# Design review: a minibinder for ribonuclease P protein

The target is the ribonuclease P protein component from the Patescibacteria group.

Target sequence: MLTRVNRLTGTGNFDRVKEEGSLFQSESFAIAILLREDEEPSRFGFIVSNKISKRANIRNKIKRILREAVKANLPELKSGFDVIFLVKKVALARQTKDIMNEVSVVFKKADLFK

Starting binder: SEELRELFARLKQRAIRAARRKAESGGEAARRAYRYARLMLSGLSYEEAEREARRRGLSLEELIARRVERYMEGALSEEYRGALEELEEEEEED

Folding the sequences together gives this model.
Amino acid sequence: MLTRVNRLTGTGNFDRVKEEGSLFQSESFAIAILLREDEEPSRFGFIVSNKISKRANIRNKIKRILREAVKANLPELKSGFDVIFLVKKVALARQTKDIMNEVSVVFKKADLFK
Amino acid sequence: SEELRELFARLKQRAIRAARRKAESGGEAARRAYRYARLMLSGLSYEEAEREARRRGLSLEELIARRVERYMEGALSEEYRGALEELEEEEEED
């Protein structure tokens, strides 16, 4: 669902955002955000640790929900950011609607909206 | 203004990066202080920073530098010890 230009790729990019990005907390996840030096589209990555669930289909389901939430907000989001979702175990017990609402709220806290 | 918000974000980014580099050459206490300072800076909003900077007659850059200094020094006090333990638990999930 998320187009290729909006996907964060590369181990180095992930590591930099994880370690140097600004952190914003929500109940189901945290996000780490790094503002790049260019004005290209913002890029999003999703980390769901095996500690959250050993079952790949469950981890992929959570990633899909988050991708849909990003897509829903994308027209209203600023360019030039690299963003990583760091999923918490609580996400397993949350409804899709609640997770999607959390994404919108945290994006506002992080000043990602135009 | 959007330009000032972007400047603020870049200044915070630079401060976090600099703090990380300094902590890389330090021991475990320095790395914990860095993680605390990063979380505290992350929670500093543009509106709060601009208001405080204006009140104190500081630039945004000067305000951020003083906040980093305060957070790094405060990370070792008992007042912040519980907060540091919570931060370490969350980062272990990564």

All structures and binding effects here are computed rather than measured, so they may be mistaken.

## 1. R38→K + E90→H

In the starting binder, the first reference, R38 hydrogen-bonds to the backbone of target V17, K18, E19 and G21, while E90 grazes target Q25 and K88. Predicted affinity falls, and the candidate cannot be placed reliably on the target. Lysine probably cannot reproduce arginine's spread of hydrogen bonds, though H90 may share the blame.

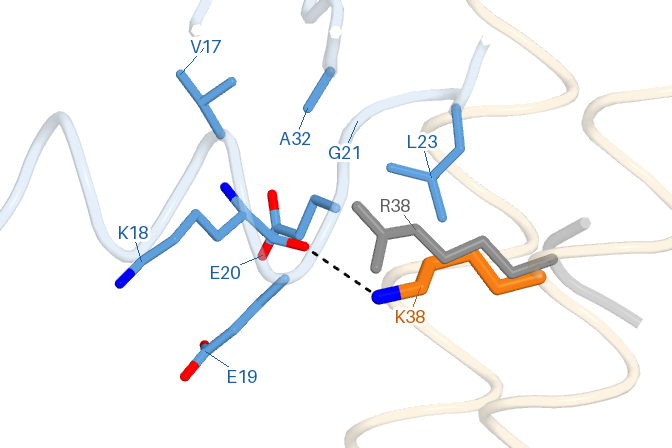
R38→K beside target V17 to G21, with the old side chain gray, the new one orange and target residues blue. Dashes in these pictures mark polar contacts in a single prediction; the discussion ignores those that don't recur across predictions.

## 2. E90→L + E91→L

Both positions lie in binder helix 5, where E90 only brushes the target and E91 has no lasting contact. Predicted affinity rises sharply, making this the reference. Binder L90 rests against target L86 and K88, and L91 lightly meets target K18, L23 and L86. Leucine likely suits this patch of leucines and lysine carbon chains better than glutamate, which is costly to bury. Neither edit can be credited alone.

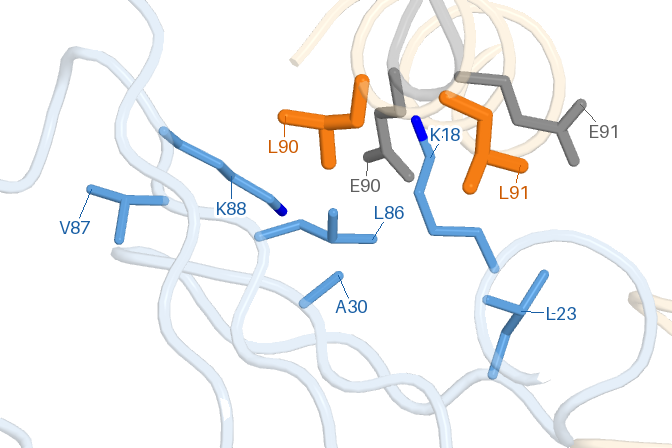
E90→L + E91→L near target K18, L23, L86 and K88, with the old binder overlaid on the new pose.

## 3. R5→T + D94→N

Binder R5, in helix 1, forms a salt bridge with target D111, and the terminal D94 forms one with target K18. The pair is predicted to be harmless but no improvement, so the reference stays. T5 hardly reaches D111, while N94 contacts target I47 and L86 and hydrogen-bonds with K18 and S49. New contacts at the tail may offset the lost charge pairs.

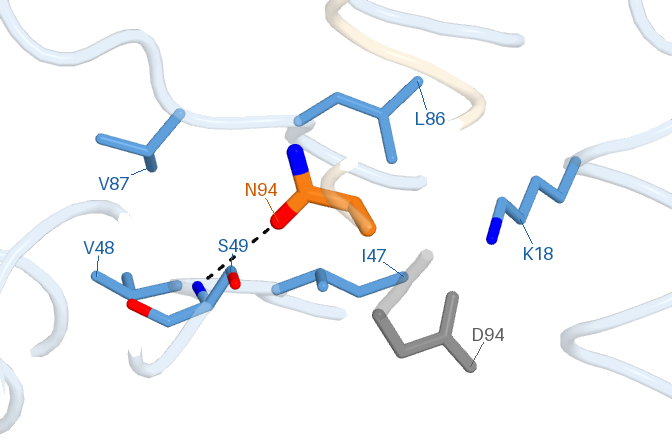
D94→N with target K18, I47, S49 and L86.

## 4. Q13→R + R67→Q

Binder Q13, in helix 1, lies against target L34 and L35 and hydrogen-bonds to the L35 backbone. R67, in helix 4, has no regular target partner. Predicted affinity falls steeply, and no dependable pose emerges. Its place in the interface makes position 13 the likelier cause.

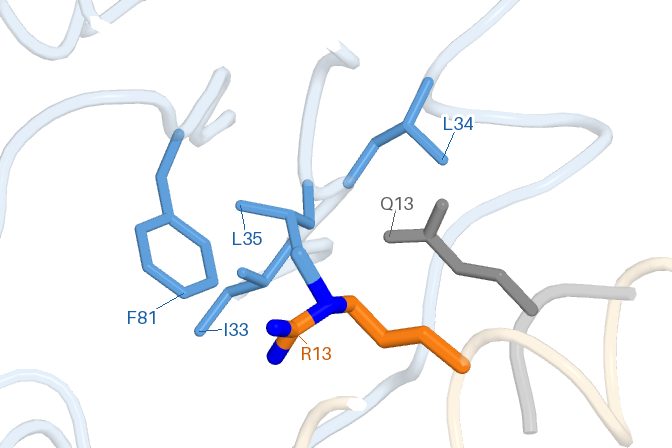
Q13→R with target I33, L34, L35 and F81.

## 5. R20→M + R38→W

Binder R20, in helix 1, pairs with target E20, and R38, in helix 2, bonds to the nearby target backbone. Together the edits are predicted to be very harmful, and the binder's placement becomes uncertain. Hydrophobic side chains presumably cannot serve this acidic helix end and its carbonyls as arginines do.

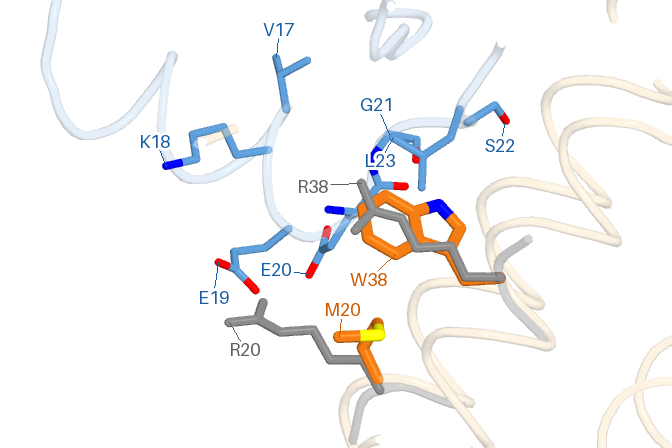
R20→M + R38→W overlaid on the earlier pose, beside target V17 to L23.

## 6. E6→R

Binder E6, in helix 1, makes only glancing contact with target L35. Predicted affinity rises, and the candidate becomes the reference. R6 packs against L35 and hydrogen-bonds to the backbone of target S79. Arginine's long stem and hydrogen-donating tip plausibly explain the gain, although contacts also shift elsewhere, including new ones to target K18.

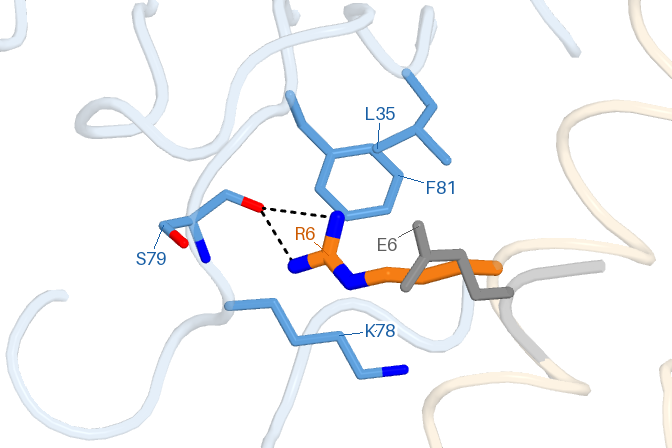
E6→R with target L35, K78, S79 and F81.

## 7. R5→K + L90→F

Binder R5 pairs with target D111, and L90 sits against target L86 and K88. The result is a large fall in predicted affinity. K5 keeps the salt bridge and F90 adds target A30, but binder E86, L87 and E93 lose contacts with target K88, Q25 and K18, respectively. The bulky ring may displace helix 5, though its effect is not isolated.

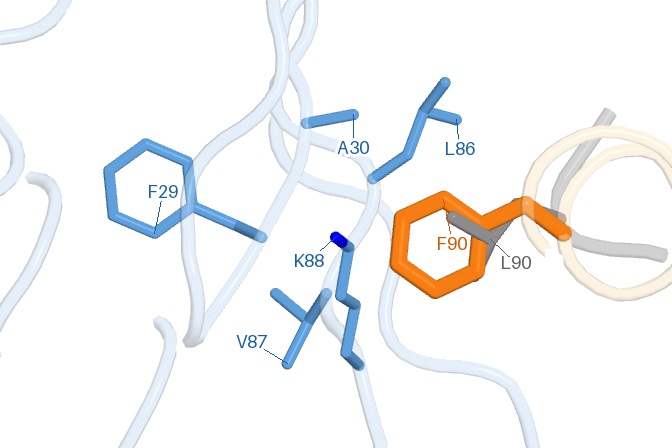
L90→F with target F29, A30, L86 and K88.

## 8. R6→K + A9→G

Binder R6 engages target L35 and S79, while A9, a turn along, just reaches L35. This candidate is predicted to be harmful. K6 retains L35 and pairs with target E39 but lacks the S79 bond, and G9 makes no stable contact. The missing bond or glycine's tendency to loosen helices could be responsible.

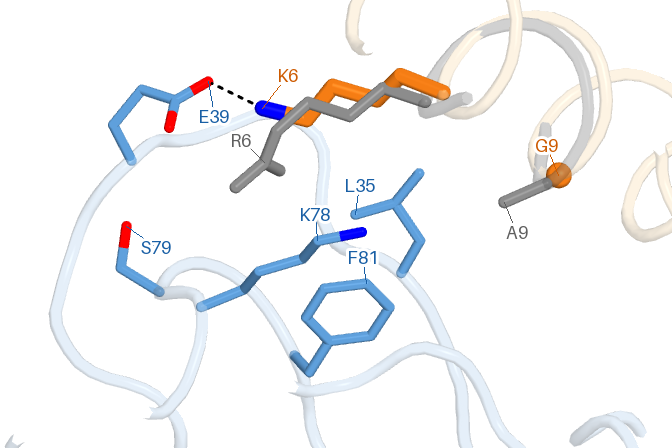
R6→K + A9→G with target L35, E39 and S79.

## 9. A18→E

Binder A18, in helix 1, has no persistent target contact. Predicted affinity is essentially unchanged, and the reference stands. The glutamate finds no partner either, which probably explains the tolerance.

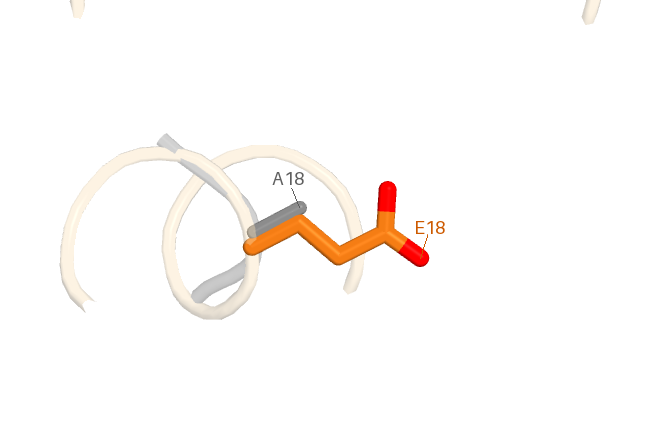
A18→E, with no target residue near enough to draw.

## 10. R17→E + L91→E

Binder R17, in helix 1, forms a salt bridge with target E20. L91 by now packs against target K18, L23 and L86. Predicted affinity falls far below the reference, with no trustworthy pose. Repulsion from E20 and lost hydrophobic packing are both plausible causes.

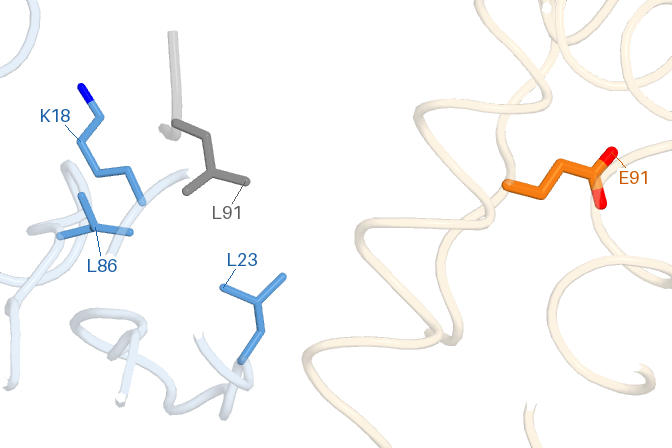
L91→E overlaid on the earlier pose, with target K18, L23 and L86.

## 11. Q13→R + L91→E

Binder Q13 holds the backbone of target L35, and L91 covers target L23 and L86. The combination is predicted to be strongly harmful. No reliable complex is available to inspect, but two separate anchors may be disturbed at once.

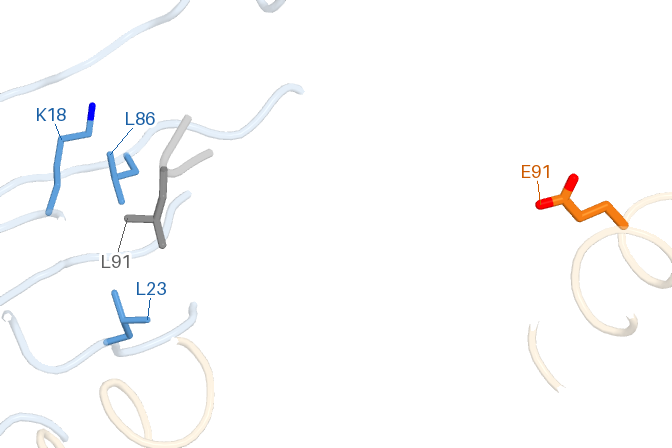
L91→E beside target K18, L23 and L86, superimposed on the earlier pose.

## 12. Q13→R + Y36→F

Binder Q13 contacts target L34 and L35, whereas Y36, in helix 2, has no settled contact. Again predicted affinity falls sharply. R13 keeps the L35 backbone bond and pairs with target E20, but loses its packing on L35 and approaches the positive target R16. That repulsion could contribute to the losses in every candidate carrying Q13→R, although the edit never appears alone.

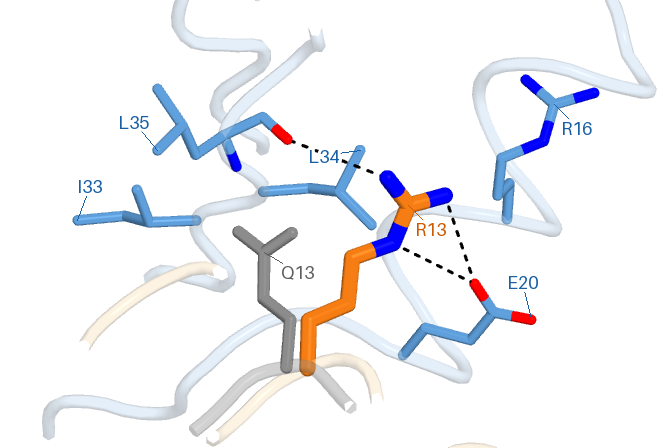
Q13→R with target R16, E20, L34 and L35.

## 13. L39→R

Binder L39, in helix 2, makes no consistent target contact. The edit is predicted to be harmful. R39 makes none either, yet helix 5 loses packing on target Q25, L86 and K88. The effect looks indirect: leucine may help hold the binder's helices in position.

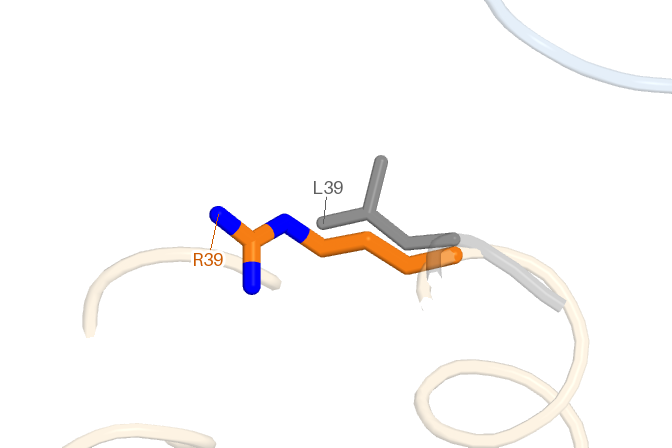
L39→R, with no target residue within drawing range.

## 14. G43→E + A83→E

Binder G43, in helix 2, lacks a steady partner, and A83, in helix 5, skims target Q25. Predicted affinity rises, and both edits enter the reference. E83 packs against Q25 and hydrogen-bonds to it, while E43 stays unengaged. A longer polar side chain reaching the Q25 amide is the likeliest explanation, but replacing glycine may also steady helix 2.

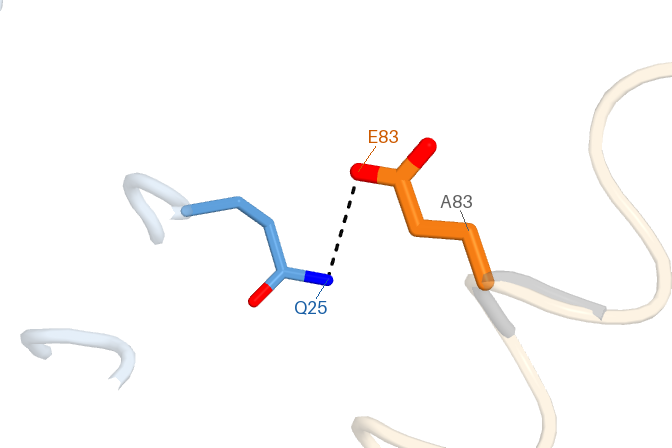
A83→E with target Q25.

## 15. L11→A + L39→R

Binder L11, in helix 1, has no sustained target contact, and L39 now grazes target L23. Predicted affinity falls. Neither new residue engages the target, and binder E86 loses its salt bridge with target K88. Removing the leucines may weaken the binder's internal packing.

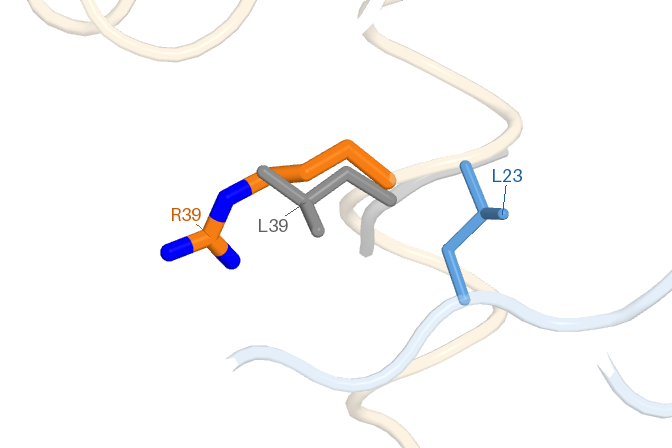
L39→R with target L23.

## 16. L39→R

Binder L39, lightly touching target L23, changes alone in the updated reference. The edit is again predicted to be harmful. R39 loses that touch, binder E83 stops packing against target Q25, and binder E86 no longer pairs with target K88. This strengthens the inference that L39 helps position helix 5.

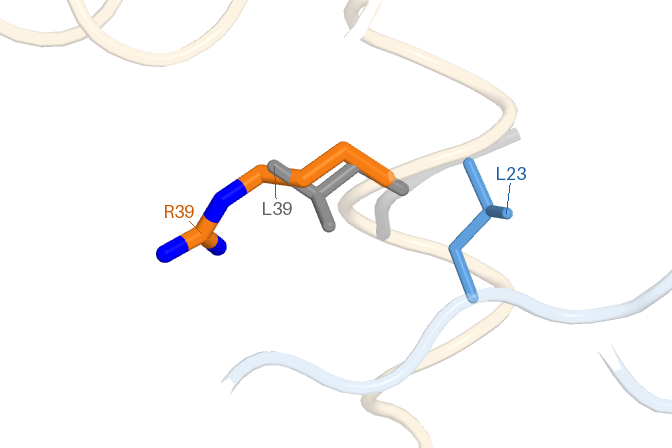
L39→R beside target L23.

## The resulting design

Candidate 14 is best overall. It carries E6→R + G43→E + A83→E + E90→L + E91→L, and its predicted affinity is far above that of the start.

Final binder: SEELRRLFARLKQRAIRAARRKAESGGEAARRAYRYARLMLSELSYEEAEREARRRGLSLEELIARRVERYMEGALSEEYRGELEELEELLEED

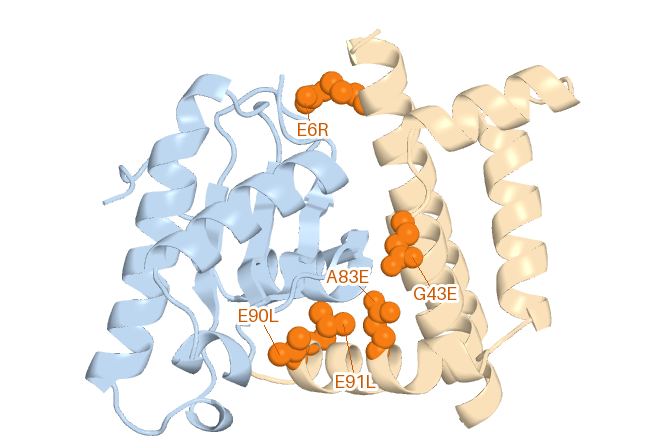
The final complex, with the target pale blue, the binder pale orange and side chains changed from the start as orange spheres.

## What the predictions favor

Along binder helices 1 and 2, the predictions favor side chains that bond to the target's backbone and acidic residues. R6 reaches target S79, the neutral Q13 holds target L35, and R38 meets the target backbone at K18 and G21. R17 and R20 pair with target E20. Binder R10, Y34 and S42 add further backbone bonds, though no candidate tests them.

In helix 5, the favored arrangement is leucine at 90 and 91 over the target's L23 and L86 patch, with glutamates at 83 and 86 facing target Q25 and K88. Binder L39 is worth keeping despite its minimal contact, while positions 5, 18 and 94 appear more tolerant.

The predictions argue most directly against arginine at binder position 39. On evidence from paired edits, they also disfavor arginine at 13, lysine at 6, glycine at 9, phenylalanine at 90, glutamate at 91, and giving up the arginines at 17, 20 and 38.